# Mutating a nanobody against a Leptospira helix-turn-helix protein

A lone tryptophan marked the site on the target, a DNA-binding helix-turn-helix protein from Leptospira. Beside it lay a loop with several nonpolar residues and a helix lined with glutamates. All structures and binding outcomes described here were computed, and none was measured.

Target sequence: MDKDKRTRLKIILEYLKEEKGLNQGQVATMIGLTSGAVTKMLKNERAITNKTMLLFEHIHDISFEWFMSGFGEMILKKKGAIRSTDSNRELFQKILKRKGMIKLLESLLNLTDSQLSAVKNIVDNFKN

Starting nanobody: EVQLVESGGGLVQAGGSLRLSCVASGIIDGIKMGAWYRQPPGNERDWVATILGSKIYYADSVKGRFTVSRDNAKNTLYLQMNSLEPEDTATYYCWDNDNRIWGQGTLVTVSS

Predicted structure:
């Protein structure tokens, strides 16, 4: 839901201010945006793109998965937390390396829940 | 050796209220950034609310019905749930961001 994503962006900005001492302008500049662009995202006047949130992940250690879906931990663990940074990060790297996988995932995102369940069943049968 | 223990879950009729508690043991500093999540049966664990300093943020689906509060002297995070609906049925989890730990969960069942 876009409403929850905007709220989670507010949480991210408050966290970076309180824990890292970064104001909105500094946060934005580090990911190649202006403070005004971030303000427009908060006001639902500018889309929050996947690219933007991957930059938040790379630059500010904010979990892309948590932002997108609310699942899991908001802050990625740093060096020495390999066990807890876990299978999702490894899976994502495998996805990026596999030719055609991103296009496939984009197509799957267009399916209804029942259609996606049907595809899952077909995939499970191949694994057997 | 930090632990979070949720309590206060149970069976309640639609329209009812429950208050959940999350007691943090093994921390002197208290919970600086805490959150509530819930996992409906057969679904993923989903964000409900976050408290960071004096600011509190809610998922849209619970805004106006749920209230988070903190008692730093007791190292306790609360979730007051009002106007409960059957879709609020879930196991509720407390999360402490600084220690990166989850509680064991407390089951809330809302009957129609």
């Amino acid at each position: 839901m876009d409403k929850d994503k905007r709220t989670r962006l507010k949480i991210i900005l408050e966290y970076l201010k309180e824990e890292k001492g970064l104001n909105q302008g500094q946060v934005a500049t580090m990911i190649g945006l202006t403070s005004g662009a971030v303000t427009k995202m908060l006001k639902n006047e500018r889309a929050i793109t996947n690219k933007t949130m991957l930059l938040f992940e790379h630059i500010h250690d904010i979990s892309f998965e948590w932002f997108m879906s609310g699942f899991g931990e908001m802050i990625l663990k740093k060096k020495g937390a390999i066990r807890s940074t876990d299978s999702n990060r490894e899976l994502f790297q495998k996805i990026l390396k596999r030719k055609g996988m991103i296009k496939l995932l984009e197509s799957l995102l267009n399916l209804t829940d029942s259609q996606l369940s049907a595809v899952k069943n077909i995939v499970d049968n191949f694994k057997n | 050796e930090v632990q979070l223990v949720e309590s206060g879950g149970g069976l309640v009729q639609a329209g009812g209220s429950l208050r959940l508690s999350c007691v943090a043991s093994g921390i002197i500093d208290g919970i600086k950034m805490g959150a509530w999540y819930r996992q409906p049966p057969g679904n993923e664990r989903d964000w409900v609310a976050t408290i960071l300093g004096s600011k509190i943020y809610y998922a849209d689906s619970v805004k106006g019905r749920f209230t988070v509060s903190r008692d730093n002297a007791k190292n306790t995070l609360y979730l007051q749930m009002n106007s409960l609906e059957p879709e609020d049925t879930a196991t509720y989890y407390c999360w402490d961001n600084d220690n990166r730990i989850w509680g064991q969960g407390t089951l809330v069942t809302v009957s129609s």

Numbering runs sequentially along each chain, not by an antibody scheme. In the starting model, the binder's framework Tyr37 hydrogen-bonded to that tryptophan, Trp66, while its Trp47, Thr50 and Tyr57 gathered around target Ile11. Each trial mutated the running best binder and was compared with it.

1. K55H and Y58S in CDR2, with R100W in CDR3, gave a large predicted loss. His55 still touched target Glu14 but lacked the lysine's salt bridge, and position 58 stayed peripheral. Trp100 lay against target Ile75, Leu76 and Lys77 without arginine's hydrogen bond to the Ile75 backbone. Either missing polar contact may have mattered.

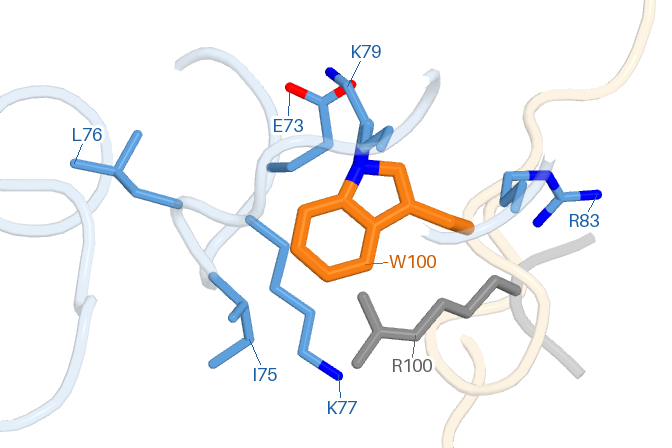
R100W, with the old side chain in gray, the new in orange and target residues, including Ile75, Leu76 and Lys77, in blue. The close-ups each come from a single predicted structure, whose polar contacts are dashed; the discussion ignores those that don't recur across predictions.

2. W95Y in CDR3 was predicted to improve binding and became the running best. Both rings rested on target Glu73. Later models also showed Tyr95 hydrogen-bonding to it, suggesting that a smaller ring with a hydroxyl suited this acidic neighbor.

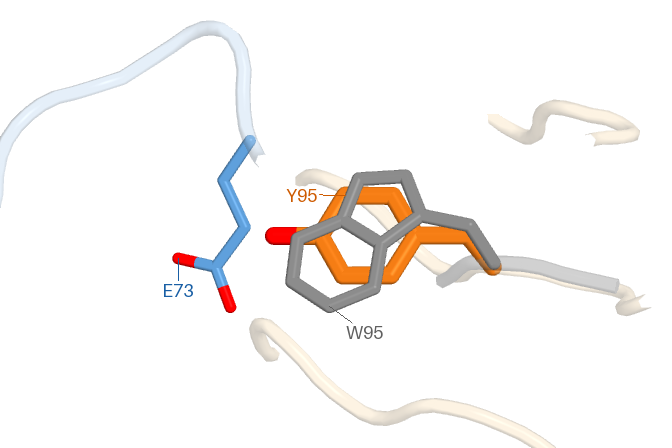
W95Y beside target Glu73.

3. D98T in CDR3 brought a predicted gain and was carried forward. Asp98 had sat near target Glu19, whereas threonine made no lasting target contact. The benefit probably came from relieving repulsion between two negative charges.

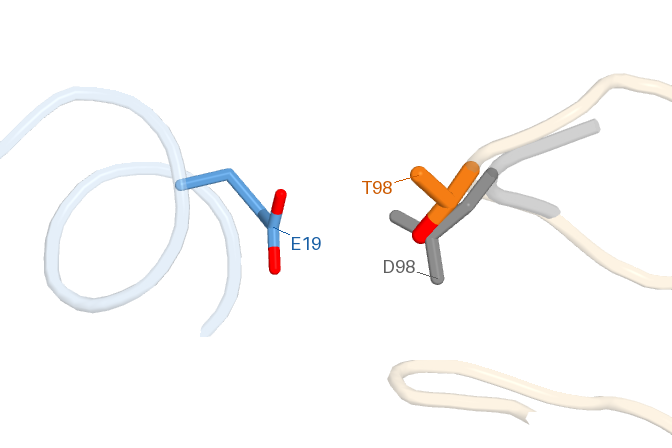
D98T with target Glu19.

4. L52H in CDR2 was predicted to impair binding. Leucine had lain against target Glu14, Tyr15 and Glu18; histidine gained a hydrogen bond to Glu14 but left Tyr15. Binder Tyr95 also lost its bond to target Glu73. The new polar contact apparently did not cover these costs.

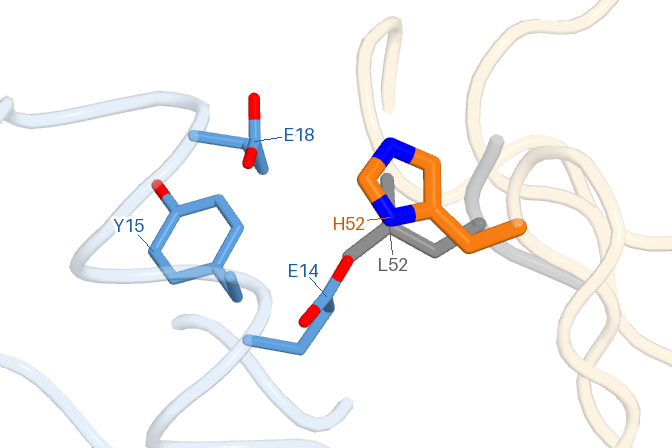
L52H with target Glu14, Tyr15 and Glu18.

5. M33F in CDR1 left predicted binding about the same and was not kept. Phenylalanine met target Tyr15 and Met74 just as methionine had, so this patch seemed to accept either hydrophobic side chain.

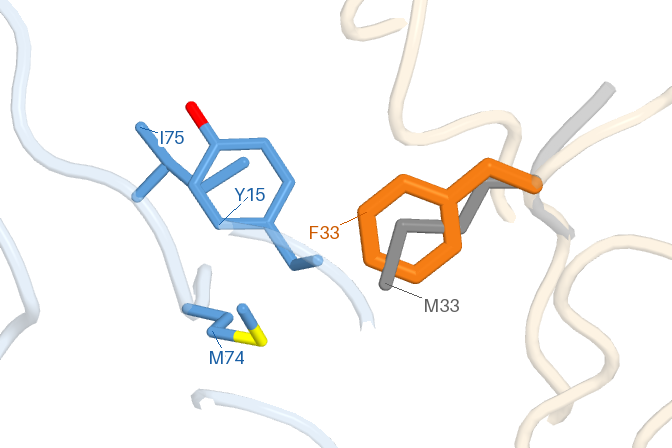
M33F near target Tyr15, Met74 and Ile75, with the old binder overlaid on the new pose.

6. K32R in CDR1 made little difference to predicted binding. Lysine had only grazed target Glu19, while arginine formed a salt bridge with it. Such bridges can yield little because both charges must shed water. The running best stood.

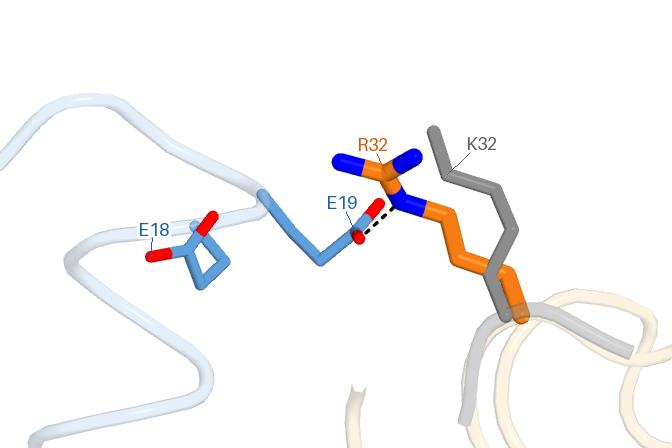
K32R near target Glu18 and Glu19.

7. L52G in CDR2 caused a large predicted loss. Without a side chain, position 52 left target Tyr15 and Glu18 and scarcely reached Glu14. Binder Gly53 and Tyr57 gained hydrogen bonds to that glutamate, but these seemed a poor substitute for leucine's packing.

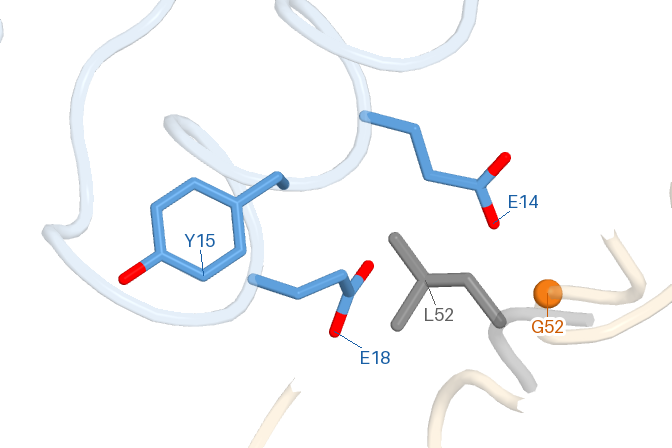
L52G with target Glu14, Tyr15 and Glu18.

8. Y57Q in CDR2 was predicted to impair binding severely. Tyrosine had covered target Thr7 and Ile11, and the variant could not be placed reliably on the target. A broad ring plausibly fitted this helix face better than a flexible amide.

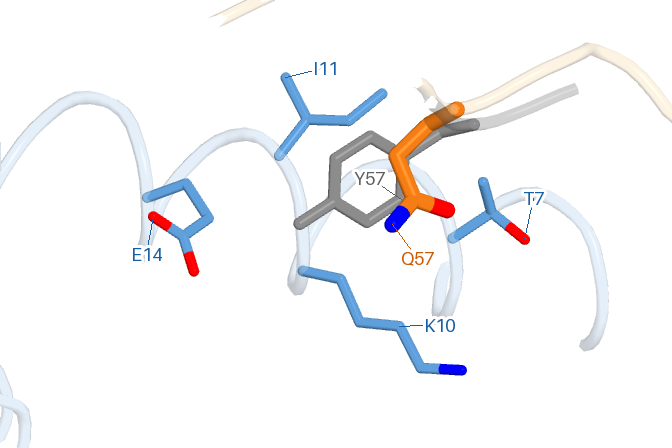
Y57Q with target Thr7, Lys10, Ile11 and Glu14.

9. N97R in CDR3 led to a steep predicted loss. Asparagine had only brushed target Met74 and Ile75. A long, charged side chain may have been hard to accommodate there, but the modelled complex was too uncertain to show a cause.

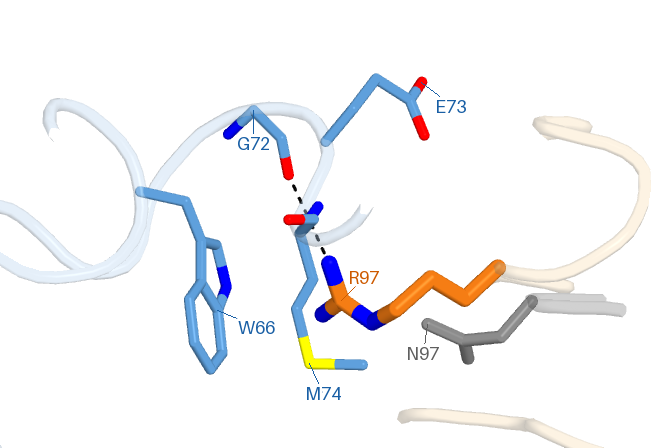
N97R with target Trp66, Gly72, Glu73 and Met74.

10. Y95W, N97H and N99R, all in CDR3, were predicted to impair binding greatly. Trp95 gave up the hydrogen bond to target Glu73, as did binder Trp102. His97 settled against target Tyr15 and Ile75, and position 99 still had no steady partner. Undoing trial 2 probably contributed, though the other mutations may have shared the cost.

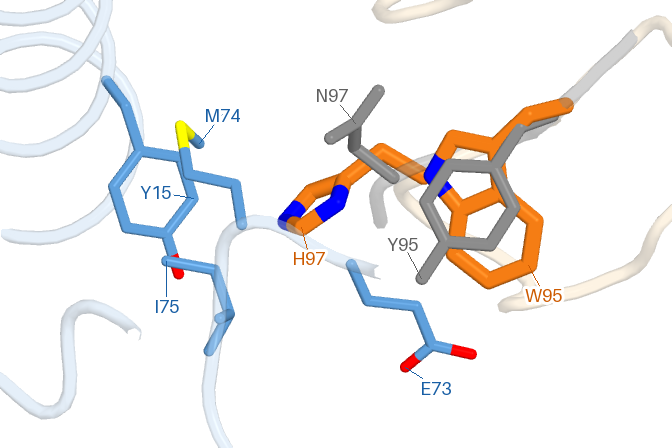
N97H and Y95W with target Tyr15, Glu73, Met74 and Ile75.

11. D29G and K32R in CDR1, with L52H in CDR2, produced a predicted gain, and all three entered the running best. Arg32 formed a salt bridge with target Glu19. His52 traded leucine's contact with target Tyr15 for a hydrogen bond to Glu19, while staying against Glu14 and Glu18. Position 29 had no stable contact before or after. Singly, K32R had been neutral and L52H unfavorable, so they may have cooperated around Glu19, or glycine may have helped by changing the loop's shape or charge.

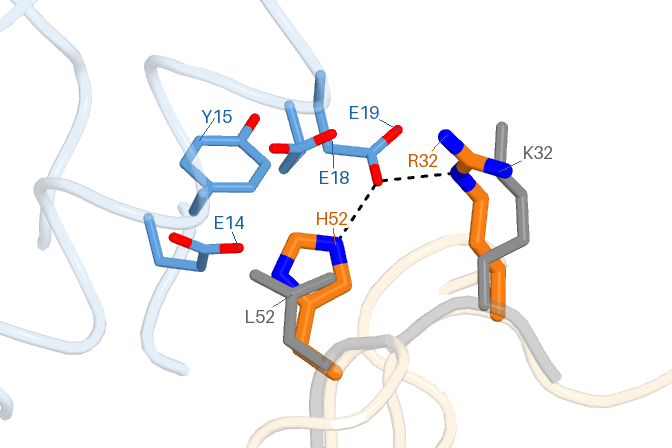
L52H and K32R with target Glu14, Tyr15, Glu18 and Glu19.

12. H52S and Y58F in CDR2, with R100K in CDR3, resulted in a predicted loss. Ser52 bonded to target Glu14 but no longer reached Glu18 or Glu19, and Phe58 remained marginal. Lys100 touched target Ile75 but lacked arginine's bond to its backbone, salt bridge with Glu73 and contact with Lys77. Keeping the charge had not preserved the contacts of arginine's forked tip, although its share of the loss was not isolated.

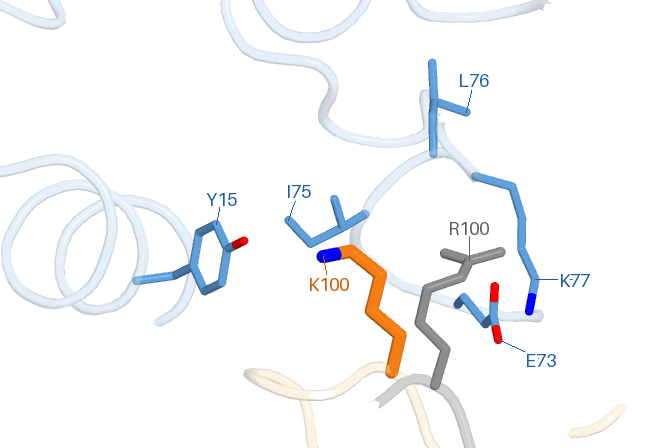
R100K with target residues including Glu73, Ile75 and Lys77.

13. Y58D in CDR2 was predicted to impair binding. Both side chains merely skimmed target Asp4 and Thr7, so direct contacts explained little. Negative charge near Asp4 may have been unwelcome; elsewhere, binder Met33 and His52 lost packing against target Met74 and Glu19, respectively.

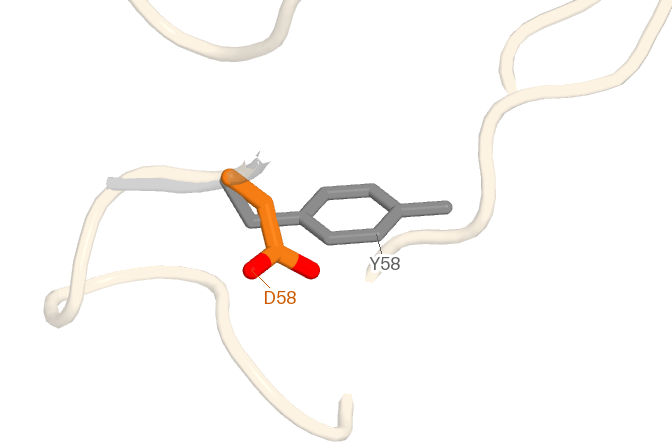
Y58D, with no target residue near enough to draw.

14. R32K, H52L and Y95W, one in each CDR, gave a predicted loss. Lys32 kept the salt bridge with target Glu19. Leu52 regained target Tyr15 but lacked the hydrogen bond to Glu19, and Trp95 lacked the one to Glu73. Those missing bonds were a plausible cause, consistent with trials 2 and 11.

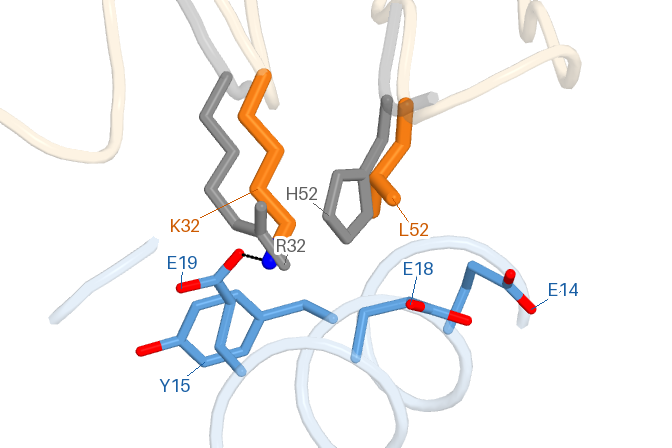
H52L and R32K with target Glu14, Tyr15, Glu18 and Glu19.

15. T50S and H52Y in CDR2, with Y95K in CDR3, were predicted to impair binding sharply. The replaced residues had engaged the target's Ile11, helix glutamates and Glu73, respectively. No dependable arrangement emerged for the variant, so the loss could not be traced to one mutation.

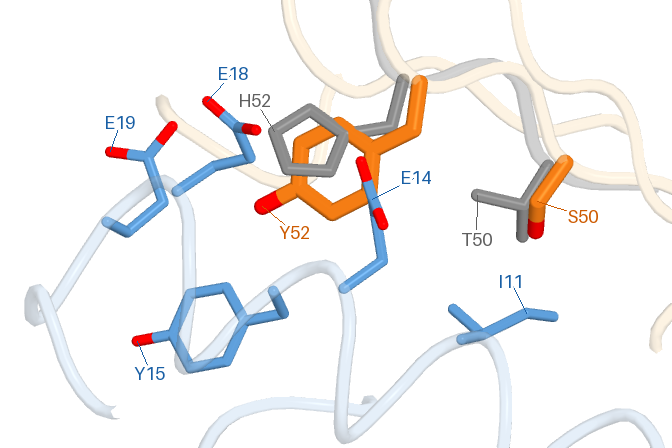
H52Y and T50S with target Ile11, Glu14, Tyr15, Glu18 and Glu19.

16. Y57T in CDR2, with Y95L and N97D in CDR3, brought a large predicted loss. One tyrosine had covered target Thr7, Lys10 and Ile11, the other had bonded to Glu73, and Asn97 had made only light contact. The new contacts were too uncertain to read, but losing the ring at position 57 echoed trial 8.

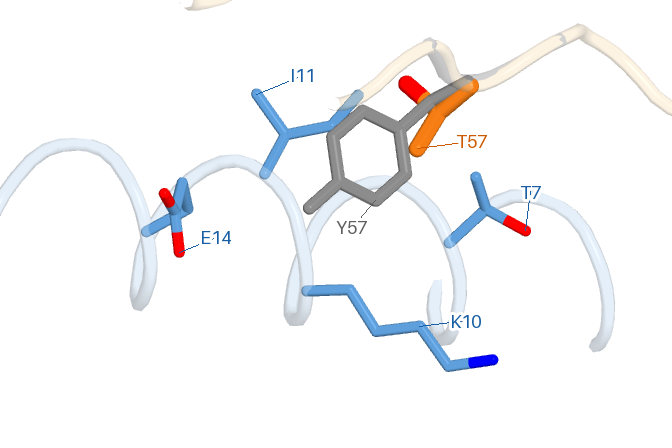
Y57T near target Thr7, Lys10, Ile11 and Glu14, with the variant overlaid on the earlier design's pose.

The overall best design came from trial 11. It carried D29G, K32R, L52H, W95Y and D98T, and showed a large predicted gain over the start, with a confidently modelled interface.

Final nanobody: EVQLVESGGGLVQAGGSLRLSCVASGIIGGIRMGAWYRQPPGNERDWVATIHGSKIYYADSVKGRFTVSRDNAKNTLYLQMNSLEPEDTATYYCYDNTNRIWGQGTLVTVSS

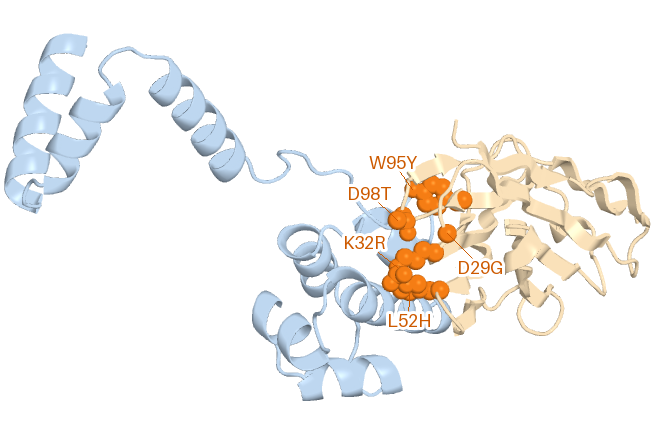
The whole final complex, with the target in pale blue, the binder in pale orange and side chains that differ from the start as orange spheres.

The predictions favored a binder with an aromatic core and polar partners for the target's glutamates. Framework Tyr37 and Trp47, never varied, met target Trp66 and the adjoining loop. Binder Thr50 and Tyr57 covered target Ile11, and either methionine or phenylalanine at position 33 served against target Tyr15 and Met74.

Around target Glu73, the favored binder offered hydrogen bonds from Tyr95 and Trp102 and a salt bridge from Arg100. Along the helix, its Lys55 paired with target Glu14, and its Arg32 and His52 with Glu19. Histidine surpassed leucine at position 52 only in the company of Gly29 and Arg32.

The predictions argued against aspartate at binder positions 58 and 98, very small side chains at 52, arginine at 97 and removal of the ring at 57.